The target is [ribosomal protein bS18]-alanine N-acetyltransferase from Sutterellaceae.

Target sequence: MTLRFCSATETDLEAISQLDASAFEFPWSFADFEGSLKAGHQFLLLKDDDRLLGFAVYMQIFEQSELLTIAVTPSEQGMGYGKLILNEVLARLAASQAESLFLEVRVSNTRARALYHSVGFQEISSRKGYYPTRDGREDAIVMQKLLGN

Starting nanobody, numbered sequentially along its chain: EVQLVESGGGLVQAGGSLRLFCAASGFTFSDAWMAWLRQAPGKRREWVADINSGGNTYYADSVKDRFTISRDNAKNTVSLQMNSLKPEDTAIYFCARTIYYDDGDRYVSRVRIISWGQGTQVTVSS

A model of the two together, with the target as the first chain:
Amino acid sequence: MTLRFCSATETDLEAISQLDASAFEFPWSFADFEGSLKAGHQFLLLKDDDRLLGFAVYMQIFEQSELLTIAVTPSEQGMGYGKLILNEVLARLAASQAESLFLEVRVSNTRARALYHSVGFQEISSRKGYYPTRDGREDAIVMQKLLGN
Amino acid sequence: EVQLVESGGGLVQAGGSLRLFCAASGFTFSDAWMAWLRQAPGKRREWVADINSGGNTYYADSVKDRFTISRDNAKNTVSLQMNSLKPEDTAIYFCARTIYYDDGDRYVSRVRIISWGQGTQVTVSS
């Protein structure tokens, strides 16, 4: 097993799209990922040799940044890869002089919230009814990690 | 590639009305959930309204009964009719494609907004 991080190019979009489709009931389309890449959003990939294990997409505008998505292939979940990817995103943002990273997470996603707390995110606000659900709406928790020393 | 182009913004007096339009391309529009967001100076983005693929609508409490979101699948457009405008409605308004619905991934999460346009300015004077 040879874990490595790399940035995405257009040739990675098929594998990213396939992973997303395996991880989410309603995945982003190939066109969404293509548009995100062309918009200059940063893609961080975690691979074992050439096999894509997970990815994150984030953006930075000056000193502010936002995590747009993070996904781990379903067969590899629960092995700490999500935390590994997230820590690398934080390290790269700190190196590029970002002062903060924001994310949004469903209030009911207690496992993801626990992960984000474990790497130092704090809950700073909520957005009532932000996320659709099968039966209605669910609140989002807005979380922030401060990256400054 | 996904493109969302907003139009119809402008300056309007309090109590007035304005209609925003969004032209969408690069995805199967009839299957998509669409949204309007807004961002006032110095504040983070705020959700305004959703419309699902079946035409059901959802509104933030701050705009409920004043704003109406609609879609035209034949023209791939989303509209936002804004009535009884207040100075606090002053913002850049963004058309957005959002997640369909999702039971949530216990370990993996994402922002609900998949893509958004450049925005159109709405200014409400008192």

All structures and binding effects here are predictions from modelled interfaces, not measurements.

## Arg106→Trp + Arg112→Gly

What happens when the binder gives up two CDR3 arginines through Arg106→Trp + Arg112→Gly? The mutant ranks worse than the starting design, which remains the template, the best design so far. Binder Arg106 only grazes the target, whereas Arg112 lies against target Tyr130 and Tyr131 and hydrogen-bonds to the Tyr130 backbone. Losing Arg112 seems the likelier cost, but the changes come together and the mutant cannot be placed reliably.

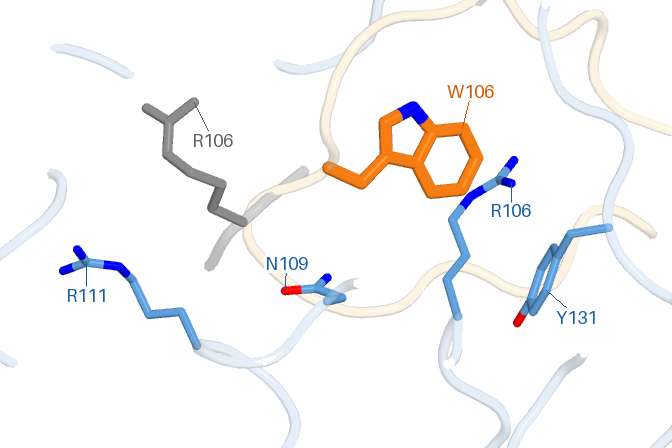
Arg106→Trp overlaid on the template's pose, with the old side chain gray, the new one orange, and target Arg106, Asn109, Arg111 and Tyr131 blue. Each close-up shows one of several predicted models, with close polar atoms joined by dashes; the text counts only contacts that most of the models share.

## Arg110→Lys

How does Arg110→Lys, which keeps the positive charge, fare in CDR3? It is predicted to impair binding. Binder Arg110 forms a salt bridge with target Asp20, hydrogen-bonds to Thr69 and rests against Phe24 and Trp28. The lysine mutant has no dependable pose, but the result suggests that arginine's flat, hydrogen-bonding guanidinium group supplies more than charge.

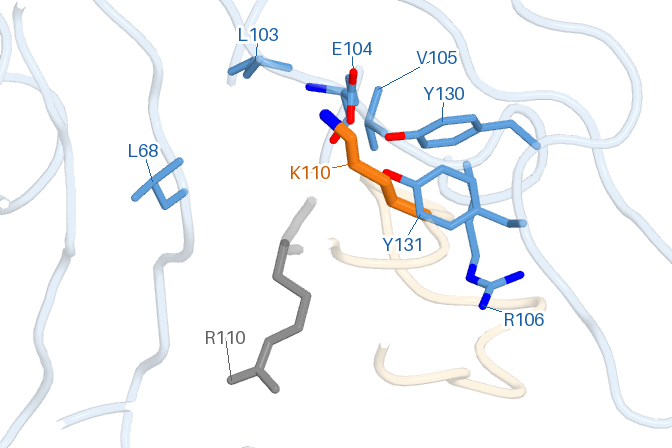
Arg110→Lys laid onto the template's pose, with target Leu68, Glu104, Tyr130 and Tyr131.

## Ser115→Asp

What does an added negative charge, Ser115→Asp, do at the end of CDR3? It brings a predicted loss. Binder Ser115 makes only glancing contact with target Asp32. Repulsion between the two aspartates is a plausible cause, though the mutant's placement is too uncertain to show it.

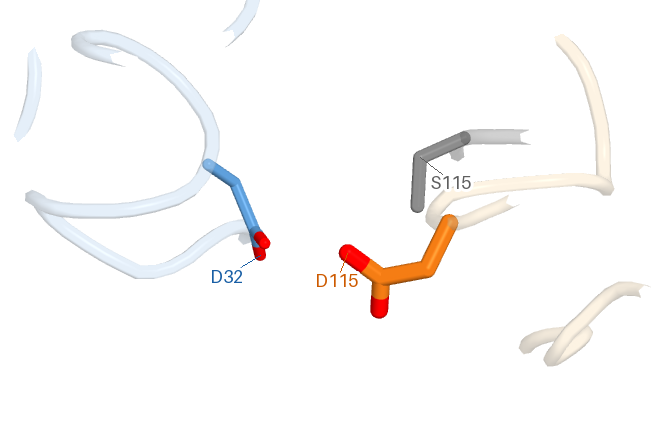
Ser115→Asp beside target Asp32.

## Val108→Ala

What comes of trimming a CDR3 side chain with Val108→Ala? The change is predicted to be neutral, and the template keeps valine. Binder Val108 touches target Phe24, Ile70 and Ala71. Alanine retains only Phe24 of these, but adds a backbone hydrogen bond to target Asn109. Contacts elsewhere shift too, and the gains and losses may roughly cancel.

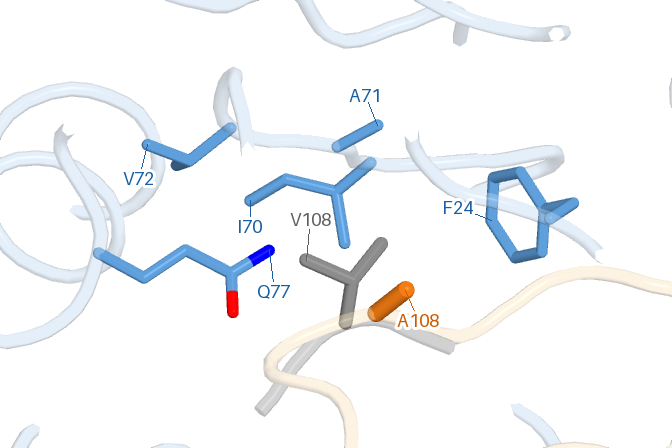
Val108→Ala among target Phe24, Ile70, Ala71 and Val72.

## Asp103→Trp + Arg110→Asn

Where does Asp103→Trp + Arg110→Asn, removing two opposite CDR3 charges, leave the design? The pair is predicted to be deleterious, and no clear binding mode emerges. Binder Asp103 sits near the like charge of target Glu25 but pairs with Arg134, which tryptophan cannot do. Asparagine likewise cannot replace the salt bridge from binder Arg110 to target Asp20. Either loss could matter.

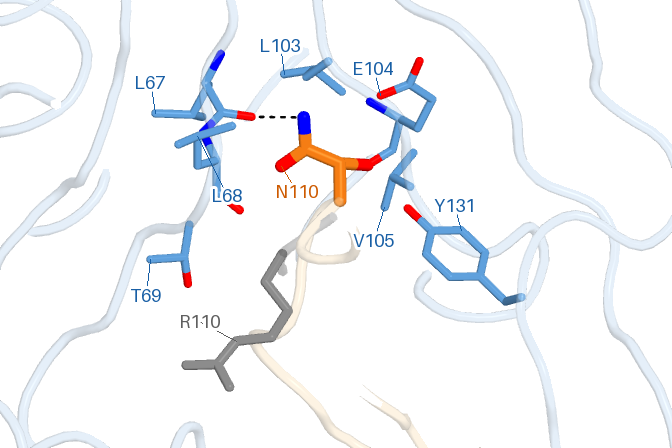
Arg110→Asn with target Leu68, Thr69, Glu104 and Tyr131.

## Tyr100→Phe + Tyr107→Val + Arg110→Lys

What about Tyr100→Phe + Tyr107→Val + Arg110→Lys, all in CDR3? This mutant ranks worse, with no trustworthy pose. In the template, Tyr100 leans on target Phe26, and Tyr107 on target Gly82 and Arg111. Since Arg110→Lys is unfavorable alone, the result says little about either tyrosine.

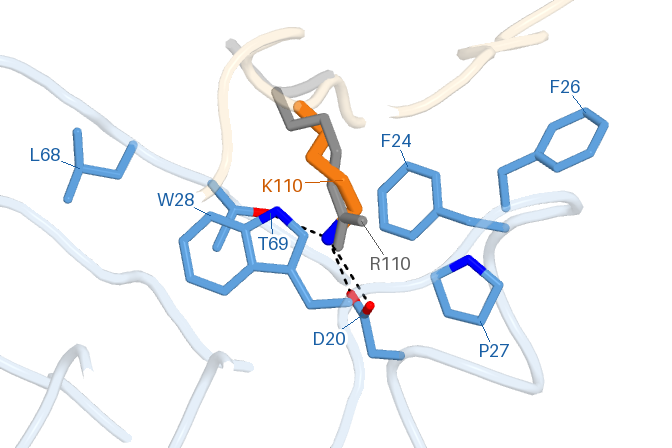
Arg110→Lys with target Asp20, Phe24, Trp28 and Thr69.

## Arg97→Lys + Ile99→Val + Arg112→Phe

How does CDR3 respond to Arg97→Lys + Ile99→Val + Arg112→Phe? The combination is predicted to diminish binding. Binder Arg97 forms a salt bridge with target Asp32, while Ile99 hardly reaches the target. Phenylalanine cannot donate the hydrogen bond that Arg112 offers the backbone of target Tyr130. That may contribute, but the new contacts are unresolved.

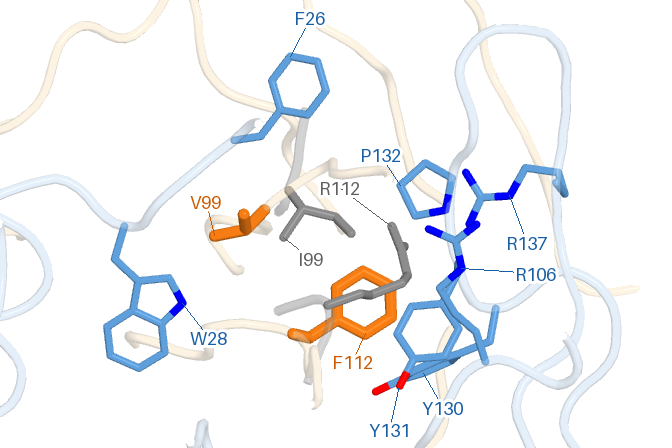
Arg112→Phe and Ile99→Val near target Tyr130, Tyr131, Pro132 and Arg137.

## Tyr58→Trp + Asp105→Tyr + Arg112→Phe

What does more aromatic surface do in Tyr58→Trp + Asp105→Tyr + Arg112→Phe? The result is a predicted loss, so the template is still the starting design. Binder Tyr58, in CDR2, lies against target Arg137, and the Asp105 backbone hydrogen-bonds to target Asn109. Arg112→Phe recurs in an unfavorable mutant, which casts suspicion on it, but the change is not isolated and the pose is uncertain.

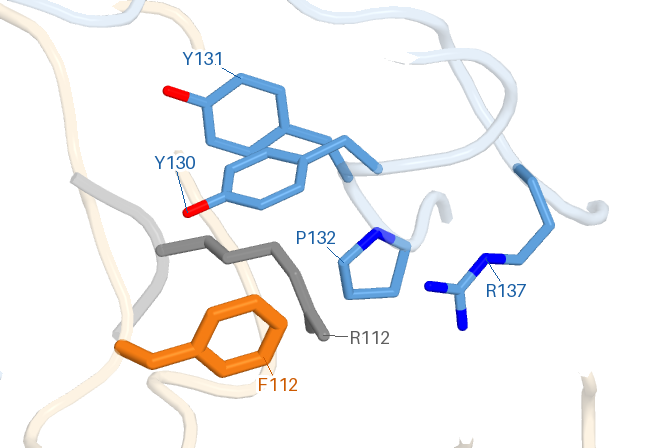
Arg112→Phe superimposed on the template's pose, with target Tyr130, Tyr131, Pro132 and Arg137.

## Tyr100→Pro

What follows when Tyr100→Pro puts a proline into CDR3? It gives a large predicted gain and becomes the template. Both side chains rest on target Phe26, so the local contact does not explain the difference. Elsewhere, binder Tyr58 picks up target Gly129 and binder Arg112 picks up Pro132, while the binder's Glu1, Val2 and Asp105 lose contacts. Proline restricts the backbone and may hold the loop in a shape that suits the site.

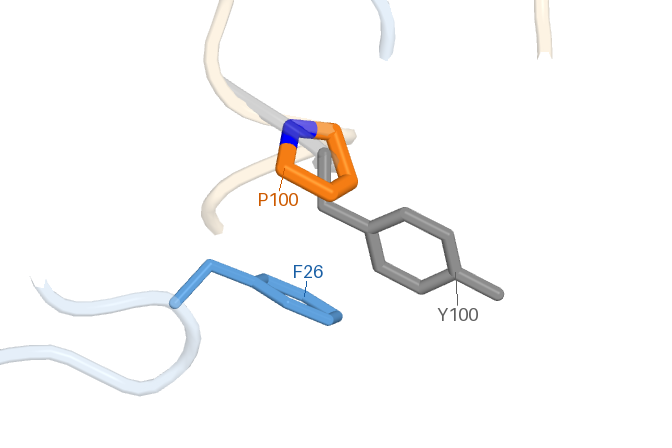
Tyr100→Pro beside target Phe26.

## Asp105→Asn + Val108→Leu + Ser109→Phe

How does Asp105→Asn + Val108→Leu + Ser109→Phe compare with the proline template? It is predicted to improve binding, and all three changes carry forward. Binder Phe109 gives up serine's hydrogen bonds to target Glu104 and Tyr116, but keeps the backbone pairing with Ile70 and spreads across the strand residues Leu67, Leu68, Thr69, Leu103 and Glu104.

Binder Leu108 keeps target Phe24 and Ala71 and trades Ile70 for Ala23, while Asn105 makes no lasting contact. Burying more nonpolar surface is a reasonable explanation, although no single change can take the credit.

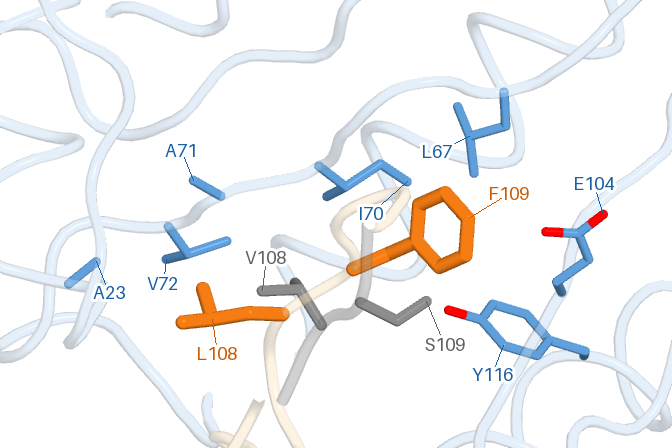
Ser109→Phe and Val108→Leu among target Ala23, Leu67, Ile70, Glu104 and Tyr116.

## Arg112→Gln

What if Arg112→Gln removes a charge but keeps a polar side chain? The mutant ranks worse. Glutamine touches target Tyr130, Tyr131 and Pro132 and avoids the like charge of target Arg137, yet it lacks arginine's hydrogen bond to the Tyr130 backbone. That bond may be worth more than relief from the repulsion.

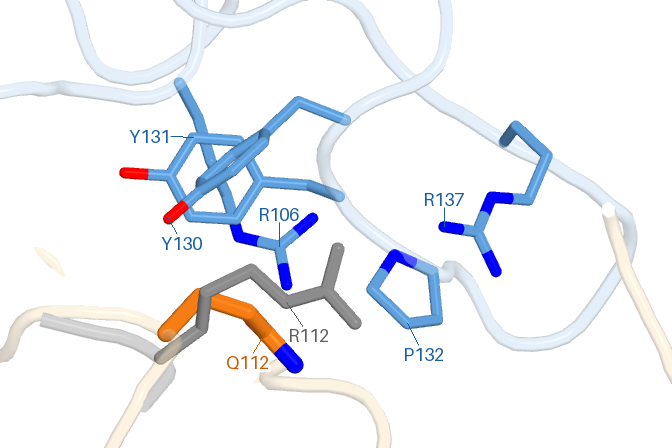
Arg112→Gln with target Tyr130, Tyr131, Pro132 and Arg137.

## Asp50→Asn + Tyr107→Leu

What is the effect of Asp50→Asn + Tyr107→Leu, spanning CDR2 and CDR3? It is predicted to be strongly deleterious. Binder Asp50 forms a salt bridge with target Arg137, which neutral asparagine cannot preserve, and binder Tyr107 lies against target Arg111. Either interaction may be important, since the changes are paired and the mutant finds no convincing pose.

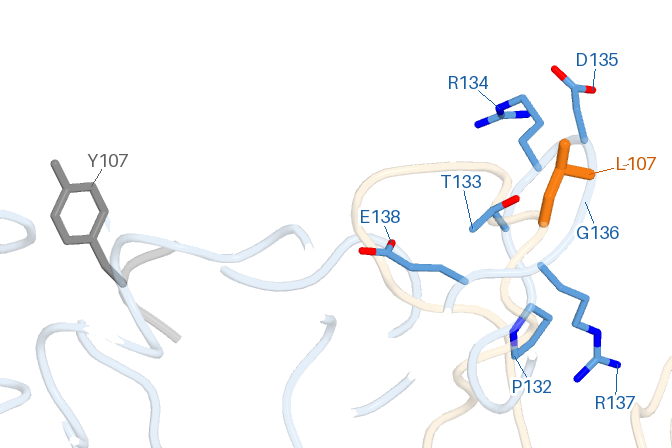
Tyr107→Leu overlaid on the template's pose, with target residues Pro132 through Glu138.

## Ile114→Ala

Where does Ile114→Ala, late in CDR3, rank? It ranks worse than the template. Binder Ile114 touches both target Trp28 and Asp32, whereas alanine reaches only Trp28. Binder Val111 and Arg112 gain contacts, but these apparently do not make up for the smaller side chain.

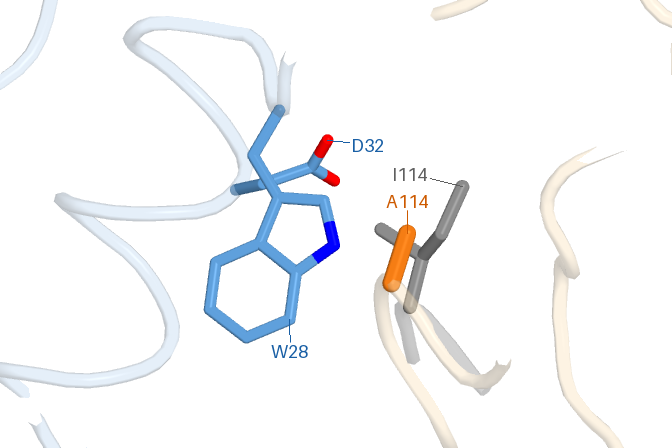
Ile114→Ala beside target Trp28 and Asp32.

## Arg106→Ser + Arg112→Val

How do two shorter CDR3 side chains fare in Arg106→Ser + Arg112→Val? They produce a large predicted loss. Binder Ser106 exchanges contact with target Arg111 for a backbone hydrogen bond to Asn109. Binder Val112 touches target Tyr131 but loses Pro132 and Tyr130, hydrogen bond included. The salt bridge from binder Asp103 to target Arg134 also disappears. This fits a preference for Arg112, though Ser106 may share the cost.

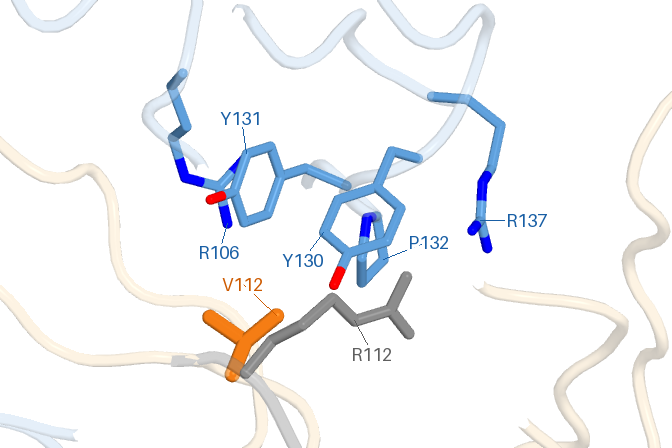
Arg112→Val near target Tyr130, Tyr131, Pro132 and Arg137.

## Tyr58→Pro + Asp103→Arg + Gly104→Met

What happens with Tyr58→Pro + Asp103→Arg + Gly104→Met, which includes a charge reversal? The set is predicted to impair binding severely. Binder Arg103 puts a positive charge near target Arg134, where aspartate had a salt bridge. Binder Pro58 still meets target Arg137, and Met104 only brushes target Asn109. Repulsion is the most visible explanation, but adding proline or removing glycine could also strain the loops.

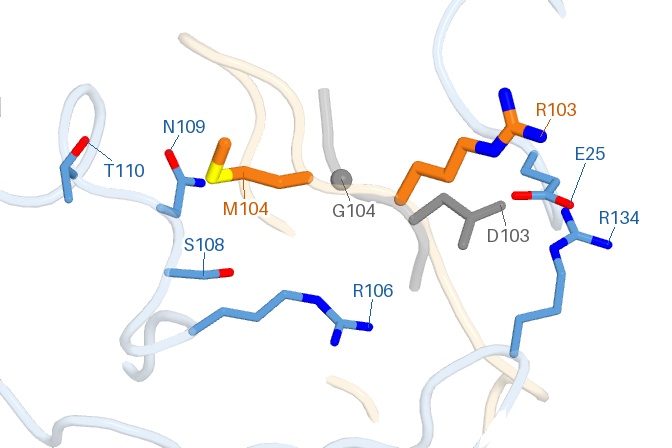
Asp103→Arg and Gly104→Met with target Glu25, Arg106, Asn109 and Arg134.

## Asn105→Asp + Val111→His

What does Asn105→Asp + Val111→His do, restoring one CDR3 residue and enlarging another? The pair is predicted to be beneficial and joins the template. Like valine, binder His111 lies against target Leu68 and pairs with it backbone to backbone. Binder Asp105 scarcely meets target Asn109, and binder Arg112 regains target Tyr131. These small differences neither explain the gain clearly nor show which change supplies it.

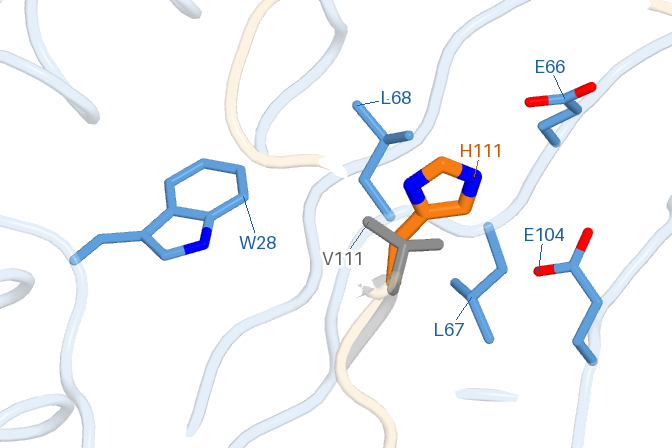
Val111→His among target Trp28, Glu66, Leu68 and Glu104.

## Ile114→Leu

How does Ile114→Leu, a swap between isomers, compare? It ranks far worse, so isoleucine stays. Leucine keeps target Trp28 but loses Asp32, just as alanine does. Isoleucine's particular branching seems to suit this spot, although the contacts do not explain why the penalty is so large.

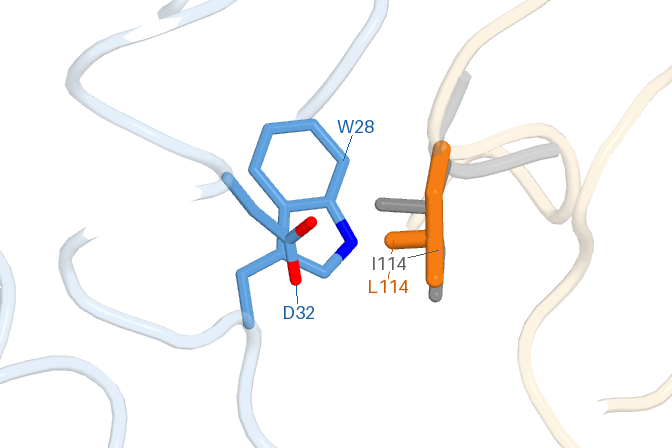
Ile114→Leu beside target Trp28 and Asp32.

## Pro100→Arg + Arg110→Lys + Ile114→Met

What comes of Pro100→Arg + Arg110→Lys + Ile114→Met across CDR3? It is predicted to diminish binding sharply, and the template stands. The changes replace the proline at target Phe26, the arginine at target Asp20 and the isoleucine at target Trp28 and Asp32. Earlier single changes show that each position is sensitive, but this mutant has no reliable pose and their shares cannot be separated.

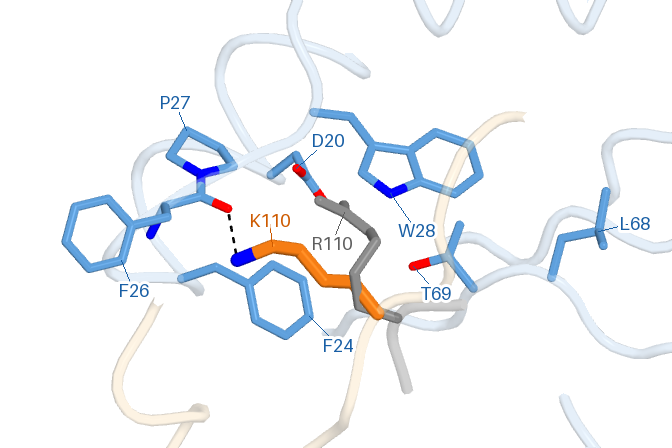
Arg110→Lys with target Asp20, Phe24, Phe26, Trp28 and Thr69.

## What the target wants

The best design carries Tyr100→Pro + Val108→Leu + Ser109→Phe + Val111→His and ranks far better than the start, with a confidently modelled interface.

Its sequence: EVQLVESGGGLVQAGGSLRLFCAASGFTFSDAWMAWLRQAPGKRREWVADINSGGNTYYADSVKDRFTISRDNAKNTVSLQMNSLKPEDTAIYFCARTIPYDDGDRYLFRHRIISWGQGTQVTVSS

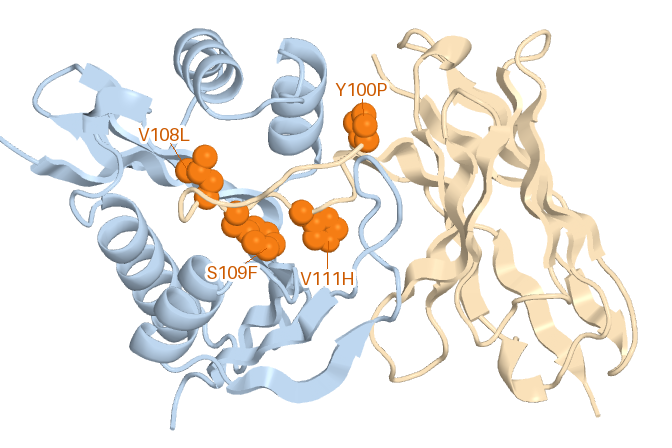
The final complex, with the target pale blue, the binder pale orange and side chains that differ from the start as orange spheres.

The predictions favor an interface carried mainly by CDR3, whose backbone at positions 109 and 111 pairs with target Ile70 and Leu68. Single changes support proline at 100 against target Phe26, arginine at 110 for target Asp20 and Thr69, arginine at 112 for the target's Tyr130 backbone, and isoleucine at 114 against target Trp28 and Asp32.

Nonpolar Leu108 and Phe109, along with His111, are favored in the binder as parts of combinations. Grouped changes also suggest keeping aspartate at binder positions 50 and 103, although only Asp50 retains its salt bridge, to target Arg137, in the final model.

The predictions disfavor an acid at binder position 115, beside target Asp32, and the loss of Arg112. They also warn against swaps that merely look conservative: lysine keeps the charge at 110 and leucine keeps the size at 114, yet both rank worse.